Changing a minibinder for a Chloroflexota nucleotidyltransferase domain

An arginine on one of the target's helices meets the starting binder through a salt bridge, a hydrogen bond and close packing against its long side chain. The target is a polymerase beta nucleotidyltransferase domain-containing protein from Chloroflexota, and the binder is a helical minibinder of 91 residues. All structures and outcomes here are computed, and none has been checked by experiment.

Target sequence: MNAASWVESLVAWCRTRNIGLCVLFGSRARGNARPDSDYDLALKPVRAPAPLDRIAWQVELEDLLGANVSLVLLTPATDPVLGWEIARDGRLLYERDRGSWMQERARLWHLYNDALPFRRALAESLRRYADEVLRGS

Starting binder: MSEEEELEVAHAQVRAIAENYKGDRDILKFIIIDLIMELFKNYLTKEELKKAEAVAEYMKRKYFTVEEAIDILFFLALKLLEEREKKKKKQ

Predicted complex (target, then binder):
């Protein structure tokens, strides 16, 4: 599928699923993707999907793109480090309401900055605990 | 207690485990999926279990949070039970 058809199809898909934002991130957004790299997509739906819709969206997007997709939902619980990658590298593909991407970028930057000291301490503790569980298993 | 009620209780229990776990979330996802699939052997037929296993393996290969994987599997199990009951009533 050519790029123009792909984008038009994605926009239509977003509208029918009531998506608020769709953002490309990761290696394809940075321009250093291999041909077989996943498309990293971040979605902010207007309403949280039912769980079976979440997996249906995954499959539908893979069919639409003809490629593997790594799908992330943007929520208040989004991992701050991942959120920072999205805010840093993201390229807007679709926004329902003008300005939503700028607002979301600001939210993700603030979330990351607020989490830095706590996340460093937590990550160290979690790494040690996981190592102990795996070795003691 | 009905199978549906037992699955709802297990769903809440597994979510609580995941929310309180302080270790690696990627490793947790694999462990939790395997735990749920073992539990489902008590509730699902062989054919239903094959469907759930396909979804479980797909989620291991793709980016899903542990919470998403938990919810997807339990909702799938409940849907499979519902479909089984519908077939019984029509036959």
């Amino acid at each position: 599928m050519n790029a123009a058809s792909w984008v038009e199809s994605l926009v239509a898909w977003c509208r029918t699923r009531n998506i608020g934002l769709c953002v490309l991130f990761g290696s394809r957004a940075r321009g250093n993707a291999r041909p077989d790299s996943d498309y990293d997509l971040a979605l902010k739906p207007v309403r949280a999907p039912a769980p079976l819709d979440r997996i249906a969206w995954q499959v539908e997007l893979e069919d639409l793109l003809g490629a593997n997709v790594s799908l992330v939902l943007l929520t208040p619980a989004t991992d701050p480090v991942l959120g920072w990658e999205i805010a840093r590298d993201g390229r807007l593909l679709y926004e329902r309401d003008r300005g939503s991407w700028m607002q979301e970028r600001a939210r993700l930057w603030h979330l990351y900055n607020d989490a830095l000291p706590f996340r460093r301490a937590l990550a160290e503790s979690l790494r040690r605990y996981a190592d102990e569980v795996l070795r003691g298993s | 207690m009905s199978e549906e009620e037992e699955l709802e209780v297990a769903h809440a229990q597994v979510r609580a485990i995941a929310e309180n776990y302080k270790g690696d979330r990627d490793i947790l996802k694999f462990i939790i999926i395997d735990l749920i699939m073992e539990l489902f052997k008590n509730y699902l037929t062989k054919e239903e279990l094959k469907k759930a296993e396909a979804v479980a393996e797909y989620m291991k290969r793709k980016y899903f949070t542990v919470e998403e994987a938990i919810d997807i599997l339990f909702f799938l199990a409940l849907k499979l039970l519902e479909e089984r009951e519908k077939k019984k009533k029509k036959q």

That arginine is target Arg54, and beside it lies a nonpolar patch of Pro51, Leu52 and Ile55. The binder covers this area with helix 3, helix 4 and the loop between them. Each mutant is made from, and compared with, the best binder so far, called the template.

What happens on changing Val55 to Leu, Tyr63 to Arg, Phe64 to Glu and Leu76 to Arg? In the binder's loop, Tyr63 touches target Ser70 and Val72 and makes a backbone hydrogen bond to Arg54, while Phe64 lies against target Arg54, Ile55 and Gln58. Val55 and Leu76 only graze target Ile55 and Leu52, respectively.

Result: The mutant ranks lower and cannot be placed reliably on the target. Putting charges near a nonpolar surface is a plausible cause, though no single change can be blamed.

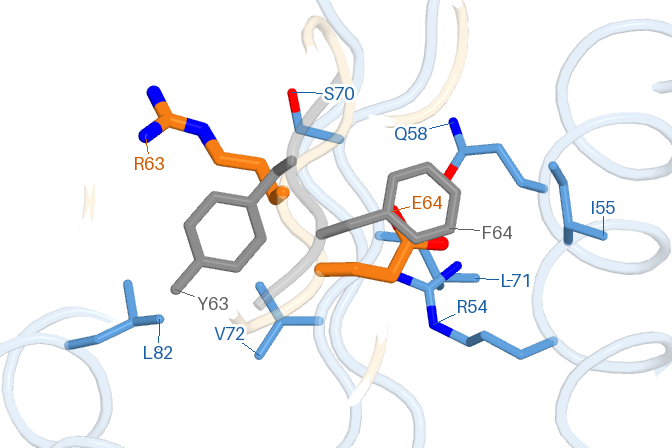
Tyr63 to Arg and Phe64 to Glu are overlaid on the template's pose, with old side chains gray, new ones orange, and target residues, including Arg54, Ile55 and Val72, blue. Each close-up shows one of several predicted models, with close polar atoms joined by dashes; the text counts only contacts that most of the models share.

What does changing Phe75 to Ala do? This helix 4 ring rests on target Pro51.

Result: The change is predicted to be very helpful, and the mutant becomes the template. Ala75 touches both Pro51 and Leu52 of the target, although binder Tyr58 loses contact with target Val59. A methyl group probably lets the helix settle against the patch more comfortably than a bulky ring does.

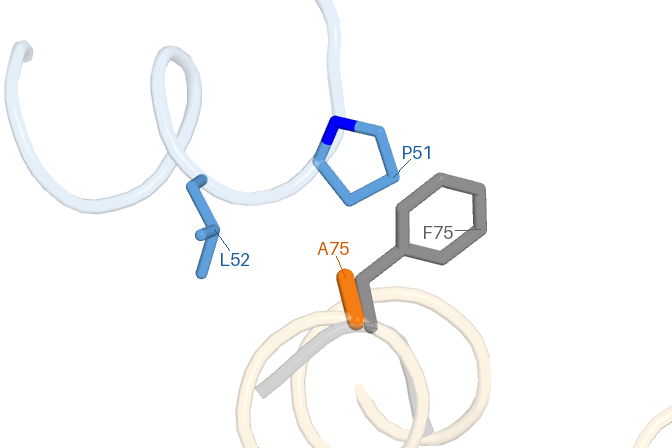
Phe75 to Ala is shown beside target Pro51 and Leu52.

How about Lys79 to Leu? One turn further along helix 4, this lysine leans on target Leu52.

Result: It ranks lower. Leu79 still touches target Leu52, so the contacts offer no explanation. A nonpolar partner evidently does not guarantee that a greasier side chain will help.

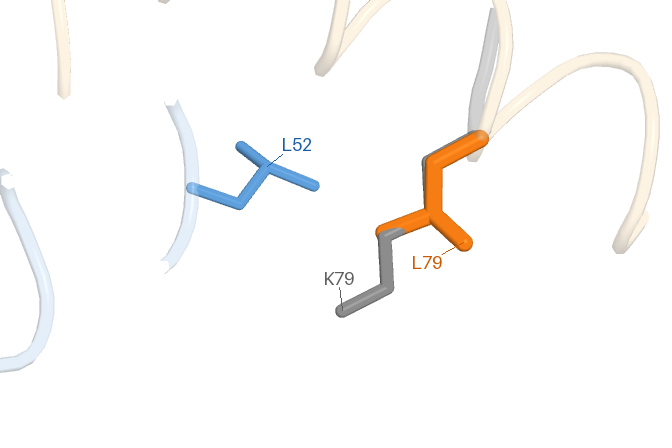
Lys79 to Leu appears next to target Leu52.

What follows from Leu39 to Ile together with Met59 to Ile? Leu39 in helix 2 has no lasting contact with the target, and Met59 in helix 3 just brushes target Ile55.

Result: The pair ranks higher, and both changes join the template. Their own contacts stay as they were, while binder Tyr63 loses touch with target Val72. Better packing within the binder is possible, but neither change can be credited alone.

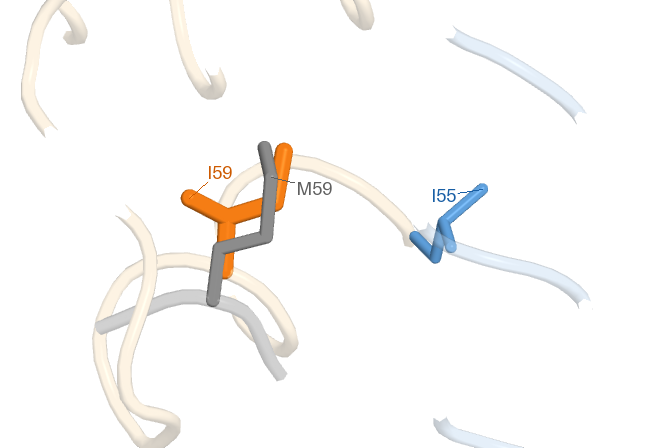
Met59 to Ile is drawn with target Ile55.

What is the effect of Glu3 to Ala with Thr45 to Glu? Glu3 sits in helix 1 and Thr45 in a loop, and neither keeps contact with the target.

Result: Together they are predicted to be very harmful. The new residues also stay off the target, leaving the drop unexplained.

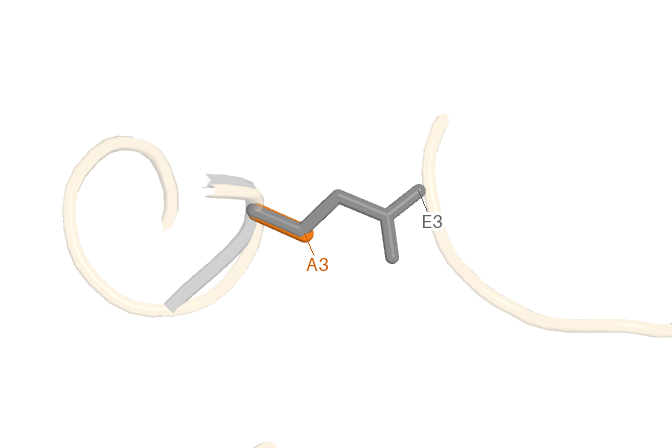
Glu3 to Ala is shown with no target residue close enough to draw.

How does the binder take His11 to Lys and Phe64 to Tyr? His11 is outside the interface in helix 1, whereas Phe64 nestles against target Arg54, Ile55 and Gln58.

Result: This mutant ranks far lower. Tyr64 keeps only Arg54 among those partners. Binder Lys62 gains a salt bridge to target Asp38 and a hydrogen bond to the backbone of target Val69, and binder Tyr63 regains target Val72. The added hydroxyl may fit poorly and shift the loop, though Lys11 could contribute.

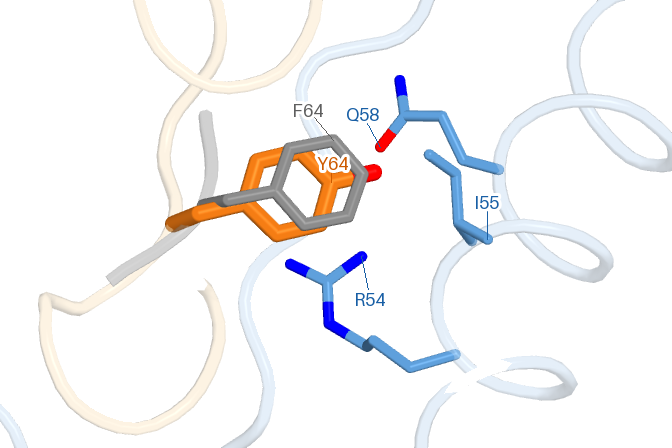
Phe64 to Tyr is seen among target Arg54, Ile55 and Gln58.

What comes of Ala75 to Gly plus Lys79 to Arg? Both helix 4 residues touch target Leu52, and Ala75 also meets target Pro51.

Result: The predicted harm is large. Arg79 still reaches target Leu52, but Gly75 hardly touches it and loses target Pro51. Glycine removes the methyl group and tends to loosen helices, making it the likelier cause, although it is not tested alone.

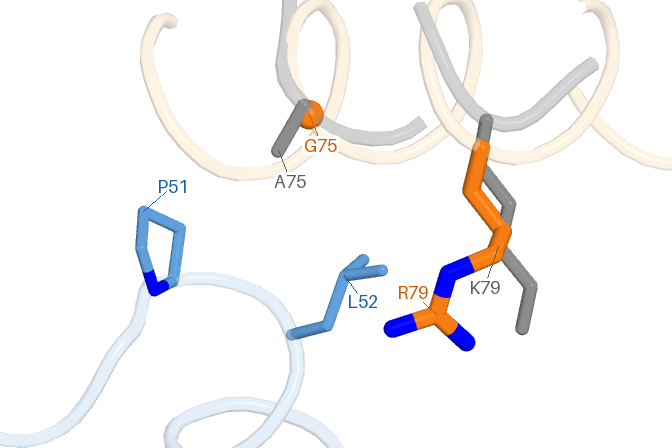
Ala75 to Gly and Lys79 to Arg are pictured with target Pro51 and Leu52.

What about Lys86 to Glu? This lysine lies late in helix 4, without a regular partner on the target.

Result: The change is predicted to be harmless, ranking about level, and the template stays. Glu86 finds no partner either, which may be why reversing the charge matters so little.

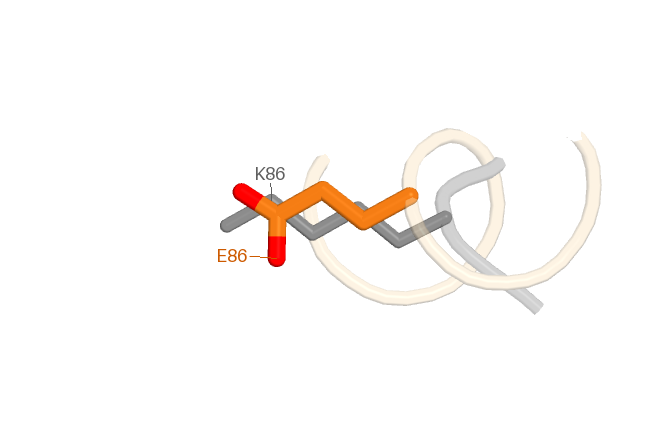
Lys86 to Glu appears without any nearby target residue.

How does Ala10 to Pro fare? The alanine belongs to helix 1, outside the interface.

Result: It ranks far lower, with no dependable placement on the target. Proline lacks the backbone NH that a helix uses for hydrogen bonding, so it may disturb the fold of this particular sequence, but the contacts cannot confirm that.

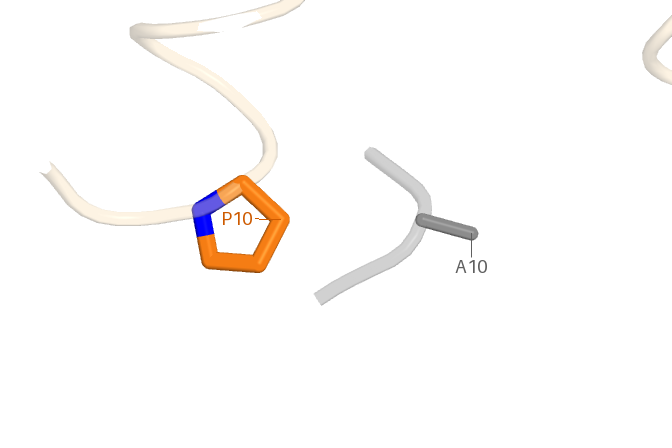
Ala10 to Pro is overlaid on the template's pose, with no target residue in range.

What happens with Tyr58 to Lys and Phe64 to Tyr? In this template, Tyr58 of helix 3 lies across target Ile55, Gln58 and Val59 and hydrogen bonds to target Glu62. Phe64 touches target Arg54, Ile55 and Gln58.

Result: The pair is predicted to be strongly harmful. Lys58 keeps target Ile55 and forms a salt bridge with target Glu62 but loses the other packing, and Tyr64 loses target Gln58. Binder Lys62 again reaches target Asp38 and Val69, and binder Tyr63 meets target Phe25. The new contacts apparently cannot replace the original aromatic packing.

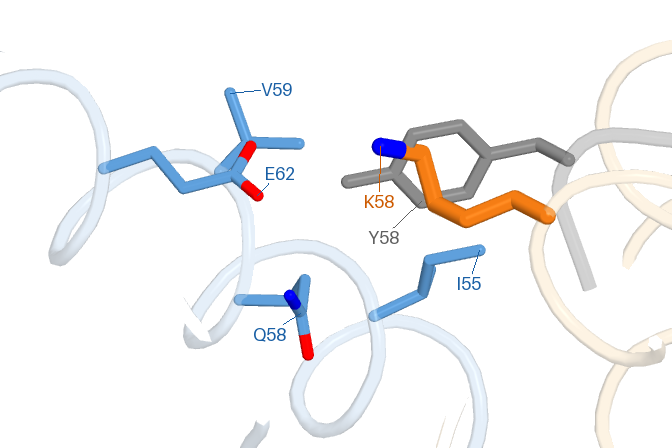
Tyr58 to Lys is shown with target Ile55, Gln58, Val59 and Glu62.

Where do Ile72 to Phe and Leu76 to Val lead? On helix 4, Ile72 sits against target Pro51 and Ile55, while Leu76 skims target Leu52.

Result: The mutant ranks much lower, and its position on the target becomes uncertain. A ring may be too bulky for the space that Ile72 fills, though Val76 may share the blame.

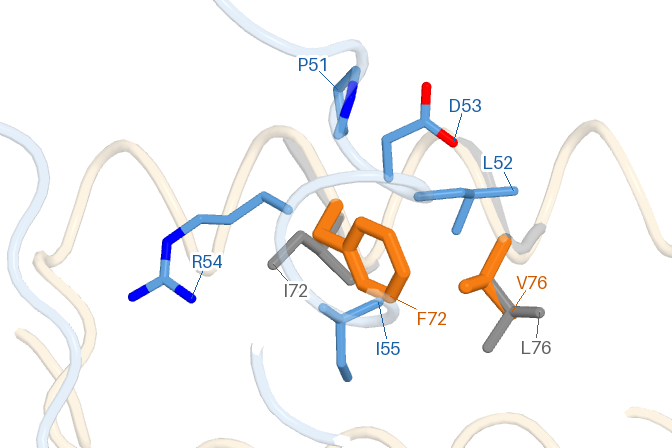
Ile72 to Phe and Leu76 to Val are overlaid on the template's pose near target Pro51, Leu52 and Ile55.

What does Glu3 to Ala do by itself? The helix 1 glutamate has no persistent target contact.

Result: It is predicted to be harmless, with about the same rank, and is not kept. Ala3 stays off the target, while binder Lys62 and Tyr63 add packing against target Glu62 and Val72, respectively. This suggests that the earlier drop came from Thr45 to Glu, alone or in combination.

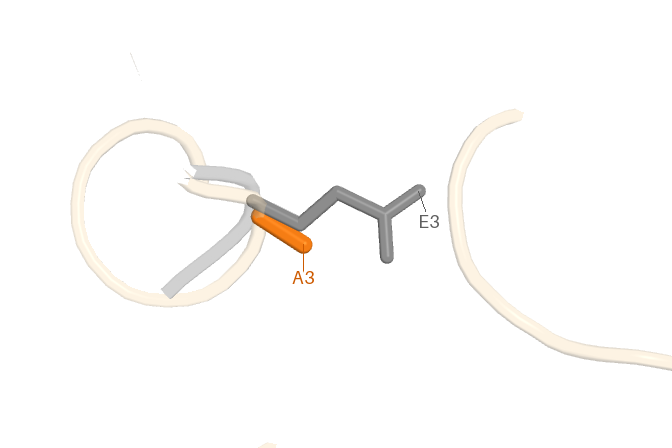
Glu3 to Ala is drawn with no target residue nearby.

What about combining Tyr58 to Phe, Tyr63 to Glu, Glu68 to Lys and Asp71 to Leu? Tyr58 lies along the target helix and hydrogen bonds to its Glu62, while Tyr63 contacts target Arg54 and Ser70. On helix 4, Glu68 forms the salt bridge with target Arg54, and Asp71 touches target Pro51.

Result: This combination ranks far lower and yields no trustworthy bound arrangement. Lys68 would put a positive charge beside target Arg54, and Phe58 lacks the hydrogen-bonding hydroxyl, so several causes are plausible.

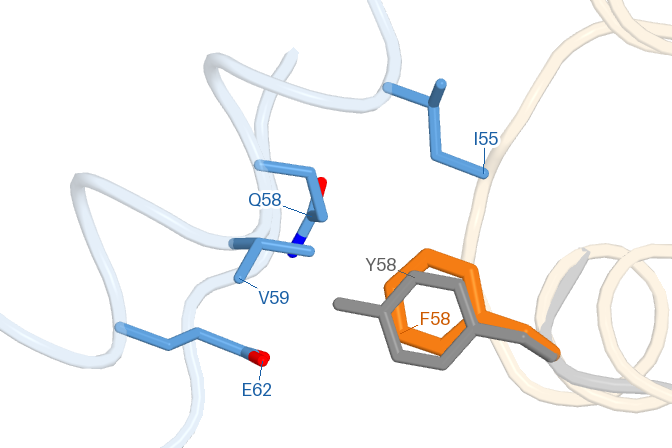
Tyr58 to Phe is overlaid on the template's pose beside target Ile55, Gln58, Val59 and Glu62.

How do Tyr63 to Met and Glu68 to Lys fare? Both original residues engage target Arg54, and Tyr63 also touches target Ser70.

Result: They are predicted to be very harmful, and the binder has no reliable placement. Both mutants carrying Lys68 behave this way, which fits repulsion from target Arg54, but both also remove the Tyr63 ring.

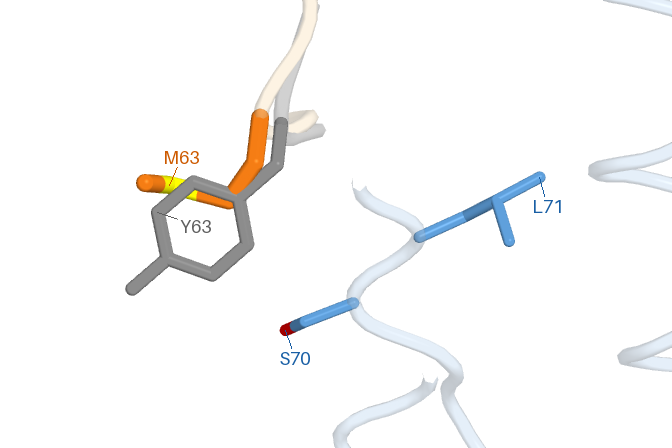
Tyr63 to Met is overlaid on the template's pose with target Ser70 and Leu71.

What is the effect of Glu3 to Ala, Ala10 to Pro, Asp26 to Asn and Ala69 to Val? These positions lie in helices 1, 2 and 4, and none holds a contact with the target.

Result: The mutant ranks higher, and all four changes enter the template. The new residues stay off the target, yet binder Ile59 now rests against target Ile55 and binder Tyr63 regains target Val72. A small internal adjustment may be responsible. The proline that ranked far lower alone is accommodated here, so its effect appears to depend on the rest of the sequence.

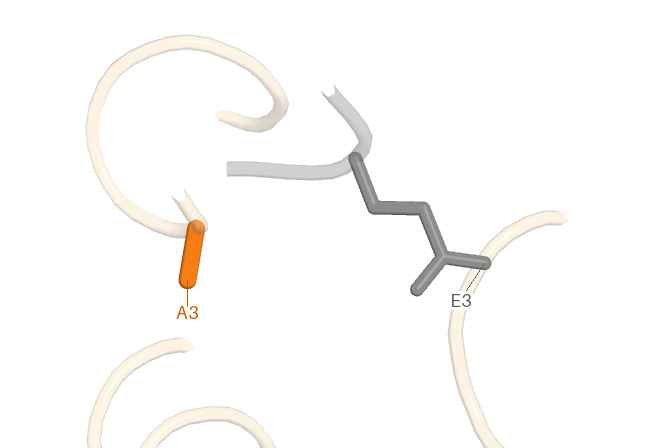
Glu3 to Ala is shown with the old binder laid onto the new pose and no target residue in range.

What follows from Asp71 to Phe, Ile72 to Asp, Leu76 to Asp and Lys79 to Val? Between them, these helix 4 residues face target Pro51, Leu52 and Ile55.

Result: The set ranks far lower. The binder adopts a different pose, in which none of these positions keeps a target contact. Burying aspartates against a nonpolar patch is costly and may drive the move.

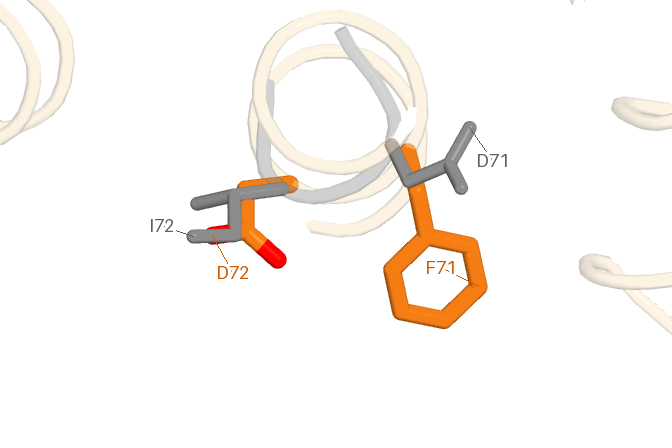
Ile72 to Asp and Asp71 to Phe appear with no target residue close enough to draw.

How does the binder respond to Lys62 to Arg with Ile72 to Phe? In the loop, Lys62 forms a salt bridge with target Glu62 and a hydrogen bond to target Asn68. Ile72 touches target Pro51 and Ile55.

Result: The changes are predicted to be strongly harmful, leaving the bound position unclear. Arginine preserves the charge, and both mutants with Phe72 fare alike, so suspicion falls on the ring, without proof.

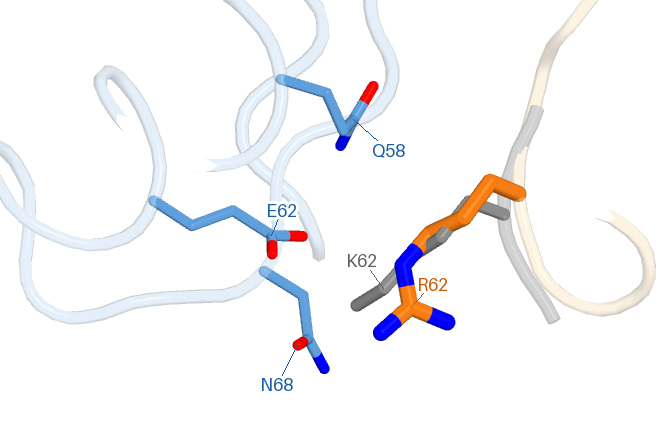
Lys62 to Arg is overlaid on the template's pose near target Gln58, Glu62 and Asn68.

What comes of His11 to Lys, Tyr63 to Asn, Phe64 to Tyr and Arg84 to Lys? His11 and Arg84 lie outside the interface. Tyr63 engages target Arg54 and Val72, and Phe64 meets target Arg54, Ile55 and Gln58.

Result: The mutant ranks much lower. Asn63 loses the backbone hydrogen bond and merely brushes target Ser70 and Leu71, while Tyr64 gives up target Ile55. Every mutant with Tyr64 loses part of the phenylalanine's packing, hinting that the hydroxyl is unwelcome, although other changes always accompany it.

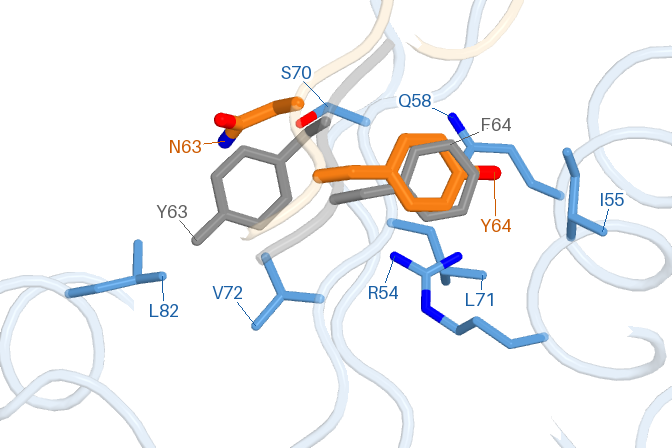
Tyr63 to Asn and Phe64 to Tyr are shown with target residues including Arg54, Ile55, Gln58 and Val72.

What happens with Lys62 to Tyr, Glu68 to Tyr, Asp71 to Leu and Ile72 to Thr? Lys62 and Glu68 pair with target Glu62 and Arg54, respectively. Asp71 and Ile72 touch target Pro51, and Ile72 also meets target Ile55.

Result: A large loss is predicted. The binder sits differently, with none of the new residues in lasting contact with the target. Removing the salt bridges while making position 72 more polar probably undermines the original arrangement.

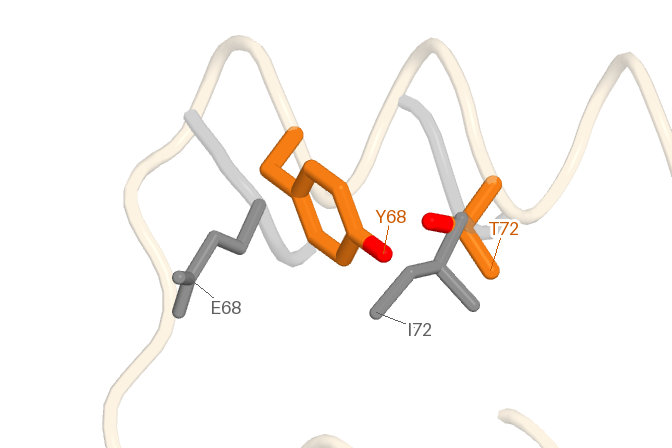
Ile72 to Thr and Glu68 to Tyr are drawn with no target residue nearby.

The best design overall carries Glu3 to Ala, Ala10 to Pro, Asp26 to Asn, Leu39 to Ile, Met59 to Ile, Ala69 to Val and Phe75 to Ala. It ranks far higher than the starting binder, and its interface is predicted with confidence.

Final binder: MSAEEELEVPHAQVRAIAENYKGDRNILKFIIIDLIMEIFKNYLTKEELKKAEAVAEYIKRKYFTVEEVIDILFALALKLLEEREKKKKKQ

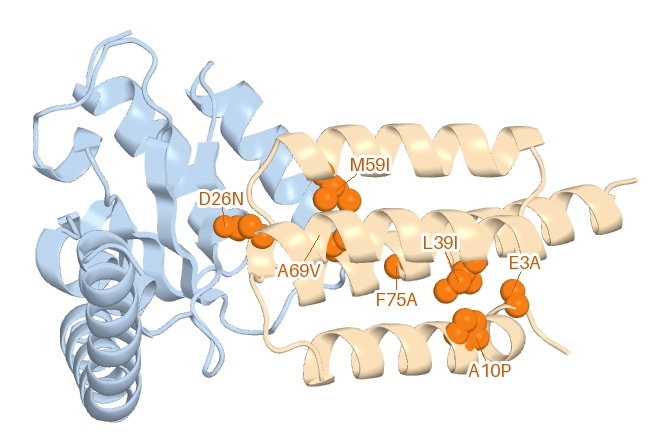
The whole final complex shows the target in pale blue, the binder in pale orange, and side chains that differ from the start as orange spheres.

Against this target, the predictions favor a close fit over Pro51, Leu52 and Ile55. The clearest evidence is at binder position 75, where alanine ranks far above phenylalanine, and at 79, where lysine ranks above leucine. The other preferences are inferred from contacts and combined changes. Binder Ile72 and Ile59 supply medium-sized nonpolar side chains, Asp71 borders target Pro51, and binder Tyr58, Tyr63 and Phe64 provide aromatic packing. Complementary charges complete the interface, with binder Glu68 facing target Arg54 and binder Lys62 facing target Glu62.

The predictions disfavor mutants with a ring or a polar group at binder position 72, glycine at 75, a charge at 76, tyrosine at 64, lysine at 68, or no ring at 58 or 63. Changes outside the interface can move the ranking either way, so they are best judged in the sequence that will carry them.